# Variants of a minibinder against ubiquitin/ISG15-conjugating enzyme E2 L6

The target is human ubiquitin/ISG15-conjugating enzyme E2 L6: MMASMRVVKELEDLQKKPPPYLRNLSSDDANVLVWHALLLPDQPPYHLKAFNLRISFPPEYPFKPPMIKFTTKIYHPNVDENGQICLPIISSENWKPCTKTCQVLEALNVLVNRPNIREPLRMDLADLLTQNPELFRKNAEEFTLRFGVDRPS

The starting binder is: SEARRLEREKADEEDMRIINELLDIGDQLEEGRDGGLSDAERRALRTEYEIKERMLARRMERRRQQ

Co-folded model of the target and the binder:
Amino acid sequence: MMASMRVVKELEDLQKKPPPYLRNLSSDDANVLVWHALLLPDQPPYHLKAFNLRISFPPEYPFKPPMIKFTTKIYHPNVDENGQICLPIISSENWKPCTKTCQVLEALNVLVNRPNIREPLRMDLADLLTQNPELFRKNAEEFTLRFGVDRPS
Amino acid sequence: SEARRLEREKADEEDMRIINELLDIGDQLEEGRDGGLSDAERRALRTEYEIKERMLARRMERRRQQ
């Protein structure tokens, strides 16, 4: 399966030289086309905890992009209540088959650290961040402490 | 039909070859970032990348229209 050969190589490369915002990167025990990882944002309030990710590669990869979702709840304008994200680099309009998954994960880390209020998935949160940023920050901090995963040492 | 399947398989193989060439050029640019490539070598690799990327983009667009 051509997708699995590339996916295995990308996983090995990322595991050899993991970026600082990513920990515990591994493939699923039953499916090499599914990865699990822990995202470590560096900006308040998300830096207080870590967030589990599930990355899925379709059989058509790299002709179709990977899919990424949060499996840890996160209070963020660009992540919906089911953990789905809107990340332009993996949209059907923008996907380039030569894009590496490490670039996708970098773009995700940037988005989490710098919310995009112009194109949100959660309009209510984007509006709150715009109109009352202190209240947004307090809510996001409380939510992060309540639902976020402990950061590894 | 078998003819359409074979044509699609050949197109997929060519597209994968181009993708792999782009990945290789990207790896060379990454590995040379620490001073292993001259400015001229870097420009040549970027030019080759851009040409192949445009060729792949046209092939992906045709693929979507089918």
């Amino acid at each position: 399966m051509m997708a699995s050969m590339r996916v295995v190589k990308e996983l090995e490369d990322l595991q050899k030289k993991p970026p600082p915002y990513l920990r515990n990167l591994s493939s699923d025990d039953a499916n090499v086309l599914v990865w699990h990882a822990l995202l470590l944002p560096d900006q308040p309030p998300y830096h207080l905890k870590a967030f589990n990710l599930r990355i899925s590669f379709p059989p058509e990869y790299p002709f179709k992009p990977p899919m990424i979702k949060f499996t840890t709840k996160i209070y963020h304008p660009n992540v919906d209540e089911n953990g789905q994200i809107c990340l332009p680099i993996i949209s059907s309009e923008n996907w380039k088959p030569c894009t590496k998954t490490c670039q996708v994960l970098e773009a995700l880390n940037v988005l989490v650290n710098r919310p995009n209020i112009r194109e949100p998935l959660r309009m209510d949160l984007a509006d709150l961040l715009t109109q009352n940023p202190e209240l947004f920050r307090k809510n996001a901090e409380e939510f992060t402490l309540r639902f976020g995963v402990d950061r590894p040492s | 039909s078998e003819a359409r399947r074979l044509e699609r398989e050949k197109a997929d193989e060519e597209d994968m070859r181009i993708i792999n060439e782009l990945l290789d050029i990207g790896d060379q640019l990454e590995e040379g970032r620490d001073g292993g490539l001259s400015d001229a070598e870097r420009r040549a690799l970027r030019t080759e990348y851009e040409i192949k990327e445009r060729m792949l983009a046209r092939r992906m667009e045709r693929r979507r229209q089918q």

All structures and binding outcomes here are computed predictions, not measurements.

In the starting binder, our first reference, D15 and R63 rest against target F63, while E53 forms a salt bridge with target K96. Is D15F+E53W+R63D a tighter or a looser binder?

Prediction: Far looser. The variant has no reliable placement on the target. Losing the charge pair may contribute, but the three effects cannot be separated.

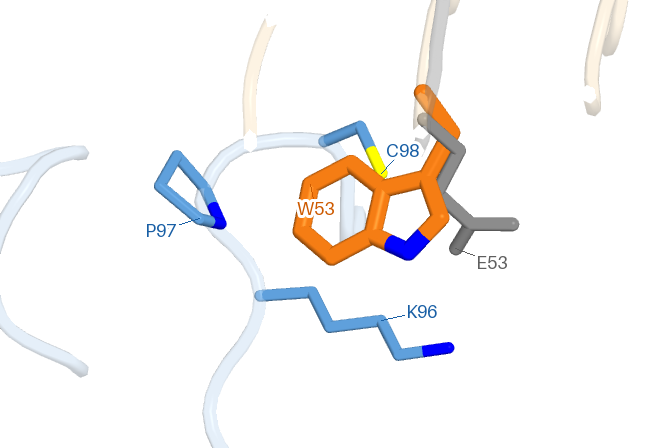
E53W near target K96, P97 and C98, with the old side chain gray, the new one orange and target residues blue. These views use one predicted model apiece and draw its polar contacts as dashes; the discussion ignores those that don't recur across predictions.

Binder Y49 grazes target C98, M60 lies against target F63 and P97, and R63 also meets that phenylalanine. Does binding go down with Y49I+M60L+R63F?

Prediction: Yes, sharply. L60 keeps both partners, but the new residues at 49 and 63 find none. Binder L23 also loses target C98, and E53 loses target K96, suggesting a wider loosening.

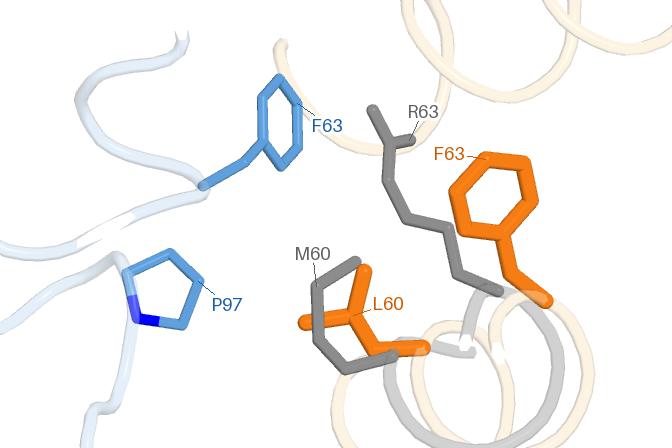
M60L and R63F with target F63 and P97.

Binder D15 touches target F63, I19 nestles against target P62, F63 and P97, and L56 meets target P97. Which way does D15F+I19M+L56V move binding?

Prediction: Steeply downward. No dependable bound arrangement emerges. Positions 19 and 56 stay hydrophobic, so shape may matter, though the bulky F15 could also be responsible.

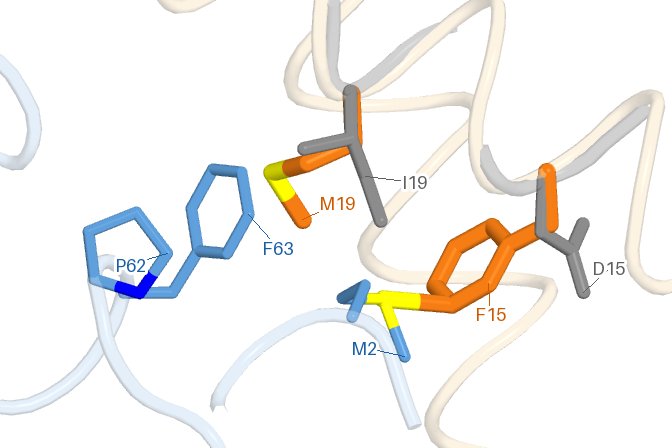
I19M and D15F with target M2, P62 and F63, the old binder overlaid on the new pose.

R62, on the binder's second helix, has no lasting contact with the target. Which binds more strongly, R62A or the reference?

Prediction: Neither; they look equivalent, and the reference stays. Alanine makes no contact either, so the arginine seems dispensable, although binder E53 packs less closely against target K96.

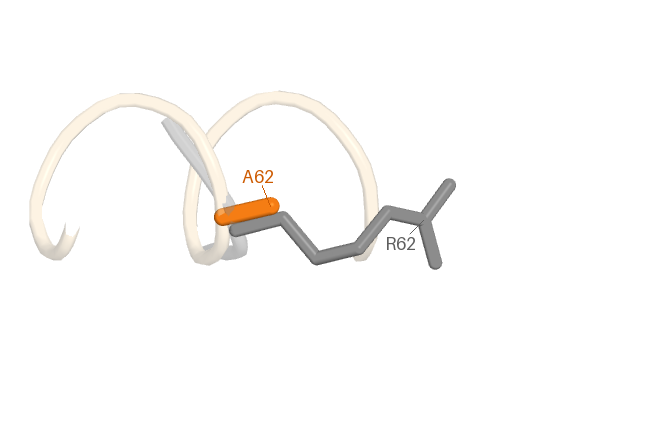
R62A, with no target residue close enough to draw.

Binder L23 sits against target C98 and K100. Is L23I bad news for binding?

Prediction: No, it is about neutral, and is not kept. I23 only brushes target R6, C98 and K100, and binder E53 loses its packing against target K96. A similarly sized hydrophobic residue apparently suffices.

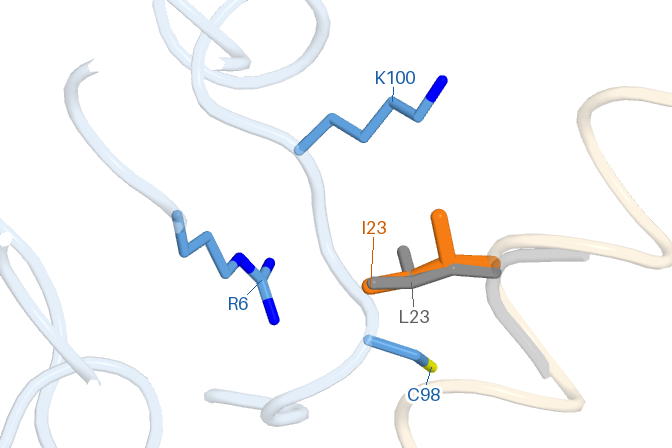
L23I with target R6, C98 and K100.

Binder I19 contacts target P62, F63 and P97, E53 pairs with target K96, and R63 leans on target F63. What effect should we expect from I19D+E53D+R63V?

Prediction: Greatly diminished binding. The binder's placement becomes uncertain. A likely culprit is D19, since burying a charge against nonpolar rings is costly.

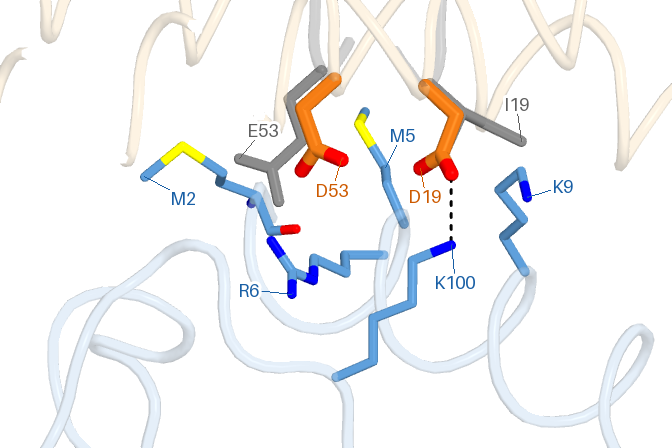
I19D and E53D with target M2, M5, R6, K9 and K100, the old binder overlaid on the new pose.

Binder I19 covers target P62, F63 and P97, L23 meets target C98 and K100, and Y49 skims that cysteine. Does I19L+L23V+Y49F bind more tightly or more loosely?

Prediction: Much more loosely. There is no trustworthy complex to inspect. All three substitutions are conservative, which suggests that hydrophobicity needs the matching shape here.

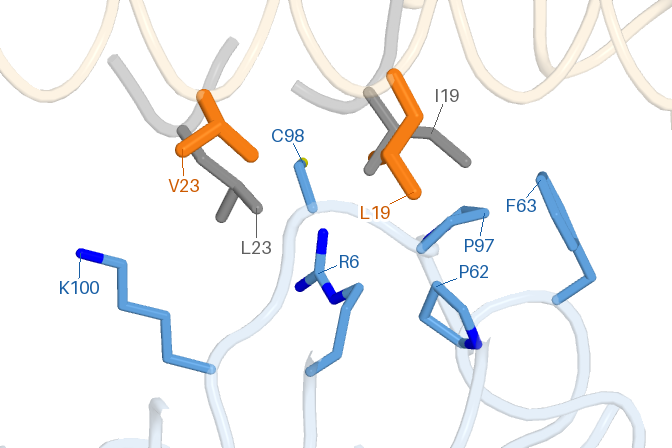
I19L and L23V with target R6, P62, F63, P97, C98 and K100.

Binder D15 lies against target F63, L23 against target C98 and K100, and Y49 just reaches the cysteine. Does binding fall with D15S+L23I+Y49R?

Prediction: No, it rises, and this variant becomes the reference. S15 holds target F63, now joined by binder D12, and I23 packs against target C98. R49 has no stable partner, and E53 loses its salt bridge to target K96. A small, uncharged serine may suit the aromatic ring better than aspartate, but no variant isolates it.

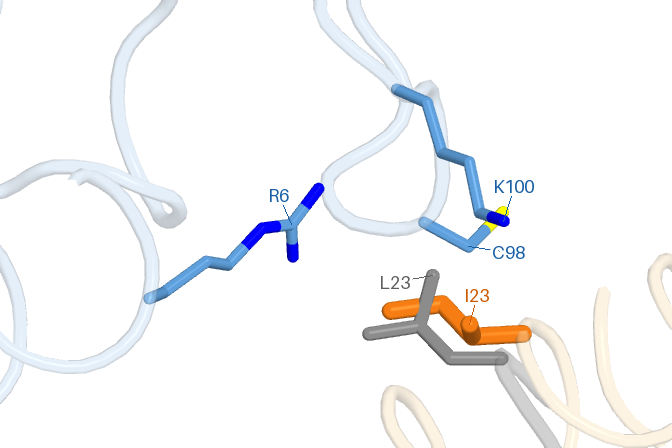
L23I with target R6, C98 and K100.

Binder I19 now contacts target F63, P97 and C98, with L22 and I23 also against the cysteine. In which direction does I19V+L22M+I23S shift binding?

Prediction: Far downward. V19 retains only target P97, and binder M16 loses target F63. M22 keeps target C98, S23 hydrogen-bonds to target K100, and E53 regains its salt bridge. The polar gains apparently cannot replace the lost nonpolar packing.

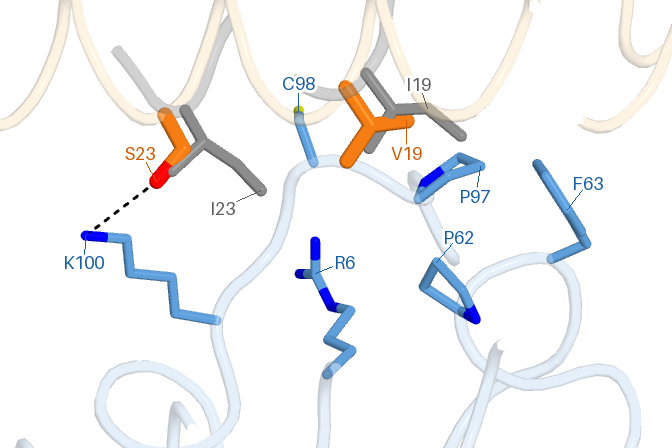
I19V and I23S with target R6, P62, F63, P97, C98 and K100.

Binder I19 spans target F63, P97 and C98, L56 shares the proline, and R64 grazes target S92. Which ranks higher, I19W+L56F+R64L or the reference?

Prediction: The reference, by a wide margin. The variant finds no convincing fit, perhaps because two large aromatic side chains crowd the target's loops.

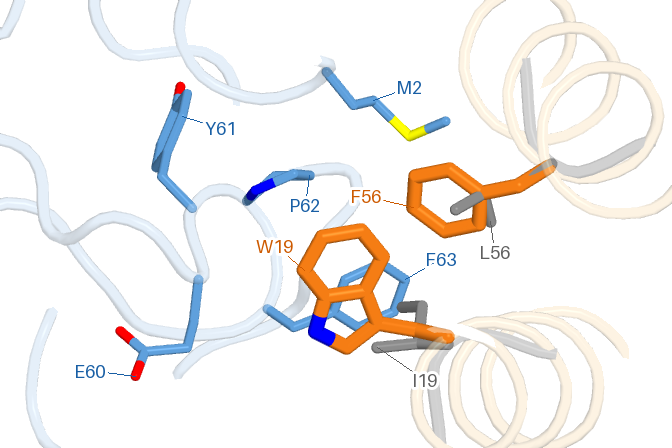
I19W and L56F with target M2, E60, Y61, P62 and F63, the old binder overlaid on the new pose.

Binder S15 touches target F63, D27 forms a salt bridge with target K100, and L56 rests on target P97. Does S15L+D27Y+L56F hurt binding?

Prediction: Yes, badly. The binder cannot be placed with confidence. Added bulk and a missing charge pair are both plausible causes.

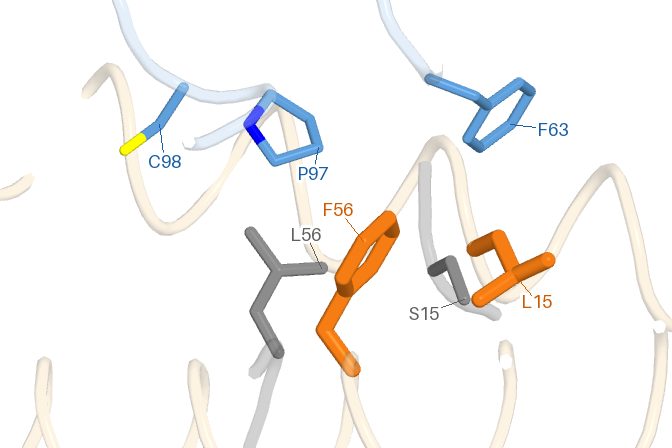
L56F and S15L with target F63, P97 and C98.

Binder E2, K10 and R33 make no persistent contact with the target. What is the expected effect of E2P+K10R+R33A?

Prediction: Essentially none, so the reference stands. The replacements also stay off the target. Proline can break a helix, but is probably tolerated this near the start of the chain.

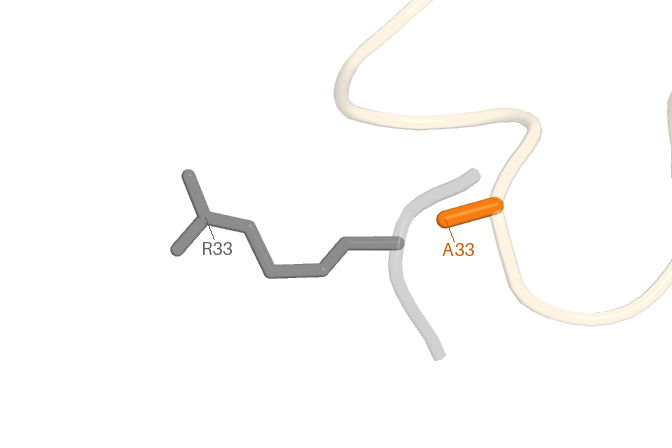
R33A, with no target residue close enough to draw.

Binder E53 only brushes target K96 in the reference. Is E53D tighter or looser?

Prediction: Tighter, and it becomes the reference. Aspartate keeps the negative charge on a side chain one carbon shorter, and lightly touches target C98. That faint contact does not explain the gain.

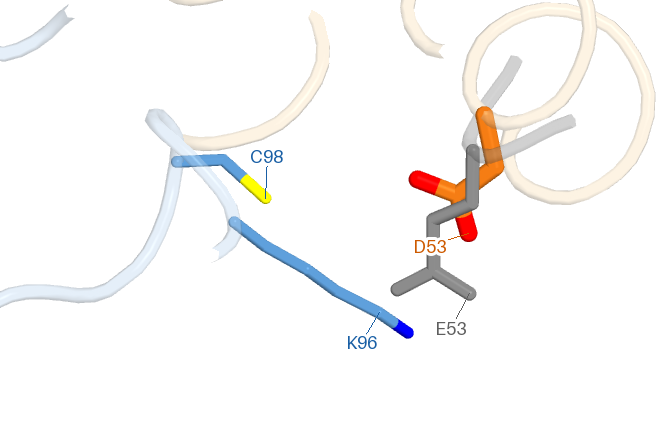
E53D with target K96 and C98.

Binder M55 has no regular partner on the target. Does binding drop after M55E?

Prediction: No, it stays about level, and the substitution is not kept. E55 likewise makes no steady contact. Binder D53 gains a salt bridge to target K96, without evident benefit.

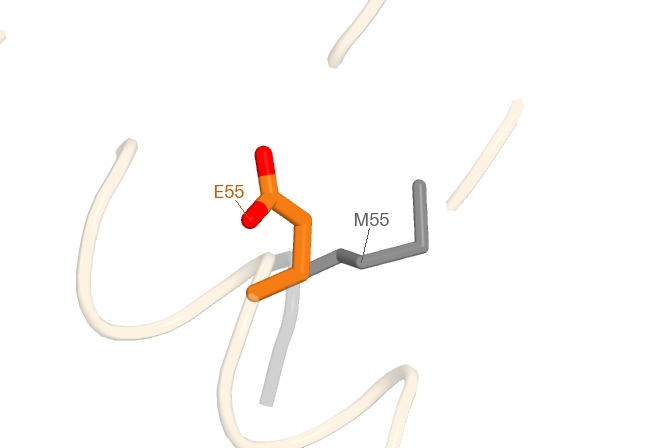
M55E, with no target residue close enough to draw.

E13, on the binder's first helix, does not consistently reach the target. Which way does E13A move binding?

Prediction: Neither way appreciably, and the reference is unchanged. Alanine also stays clear, so there was probably little to lose.

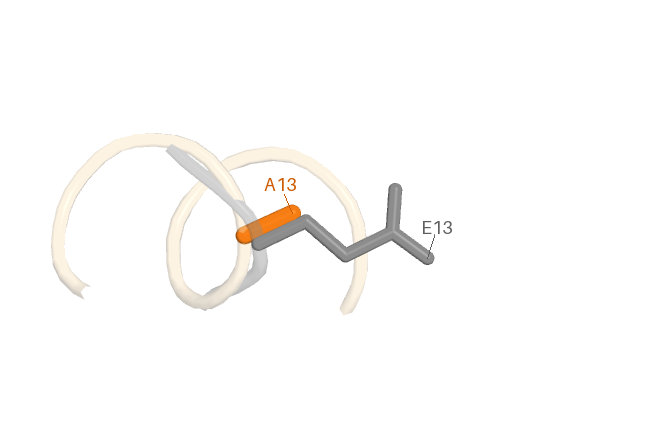
E13A, with no target residue close enough to draw.

Binder I23 packs against target C98. Which binds more strongly, I23T or the reference?

Prediction: The reference. T23 merely skims target R6, C98 and K100, while binder M16 loses target F63 and I19 loses target C98. Threonine branches like isoleucine but is smaller and polar, so hydrophobic bulk here may help seat the first helix.

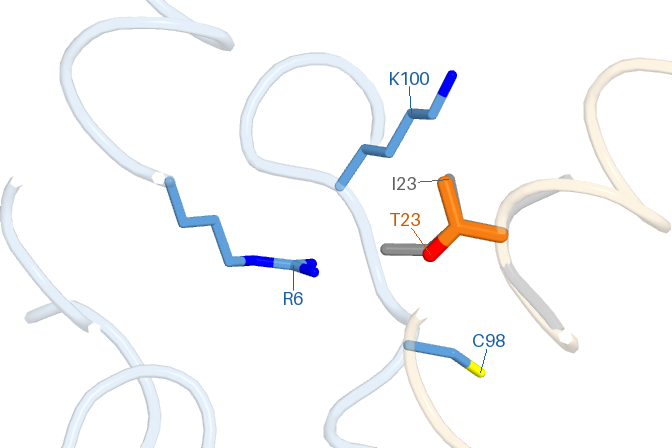
I23T with target R6, C98 and K100.

Binder E13, R49 and R62 all lack steady target contacts. Is E13R+R49Y+R62A bad news for binding?

Prediction: No, binding rises slightly, making this the reference. The restored Y49 grazes target C98, and binder D53 forms a salt bridge with target K96, while R13 and A62 stay unengaged. R62A was neutral alone on the starting binder, but the source of this small gain is unresolved.

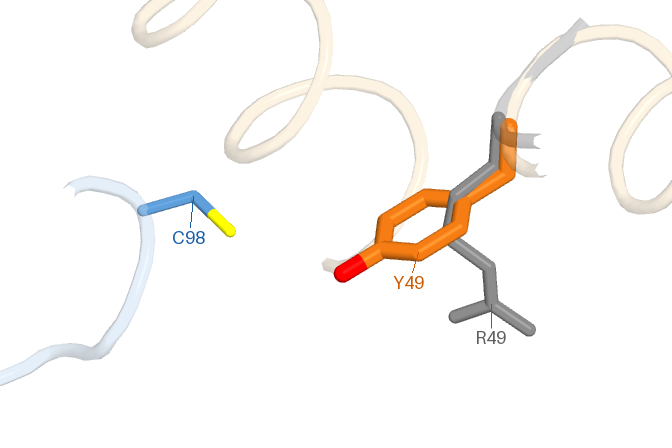
R49Y with target C98.

Binder D27 pairs its negative charge with target K100. What should D27Y do to binding?

Prediction: Diminish it greatly. Y27 hydrogen-bonds to target K100, and binder R13 picks up target M2. Neither seems to make up for the salt bridge, though tyrosine's bulk may also contribute.

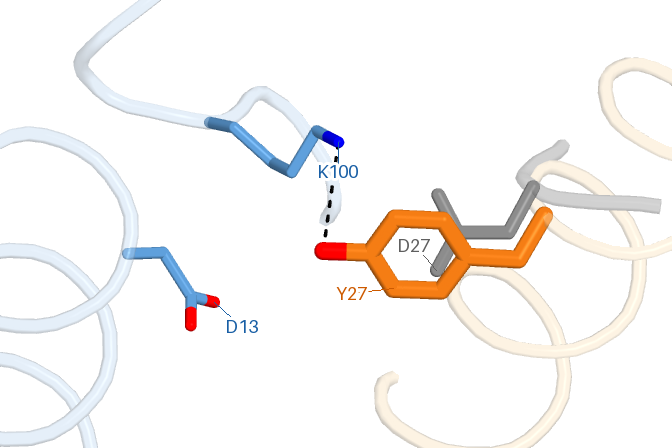
D27Y with target D13 and K100.

The best design carries E13R+D15S+L23I+E53D+R62A and is predicted to bind far better than the start, with a confidently modelled interface: SEARRLEREKADRESMRIINELIDIGDQLEEGRDGGLSDAERRALRTEYEIKDRMLARRMEARRQQ

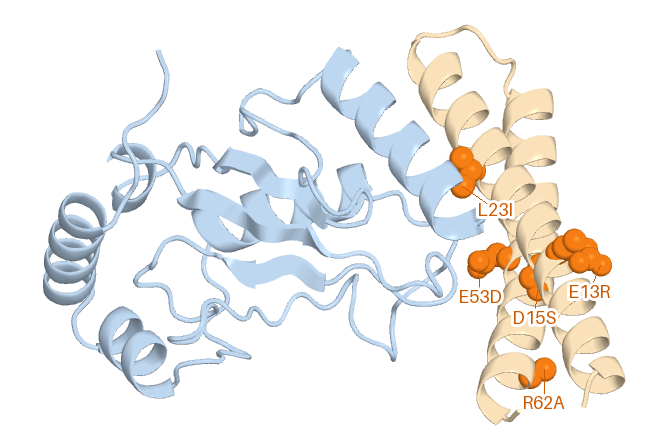
The final complex, with the target pale blue, the binder pale orange and side chains that differ from the start as orange spheres.

The predictions favor a closely fitted hydrophobic surface against the target loops bearing P62, F63, P97 and C98. Binder M16, I19, L22 and I23 supply it from the first helix, and L56 and M60 from the second. Position 23 accepts leucine or isoleucine but fares worse with threonine. Isoleucine is the safest choice at 19: every variant replacing it ranks far lower, although each carries other substitutions too.

Around that core, the favored binder sets D12, a small S15 and R63 against target F63, and offers aspartates to the target's lysines: D27 to K100 and D53 to K96. The first pairing looks more important, since the second comes and goes without tracking the outcome.

The predictions argue against losing the charge at binder position 27 or making 23 small and polar. More tentatively, because the evidence comes from combined substitutions, they disfavor bulky hydrophobic residues at 15 and replacements for L56 or R63. Substitutions away from the interface generally change little.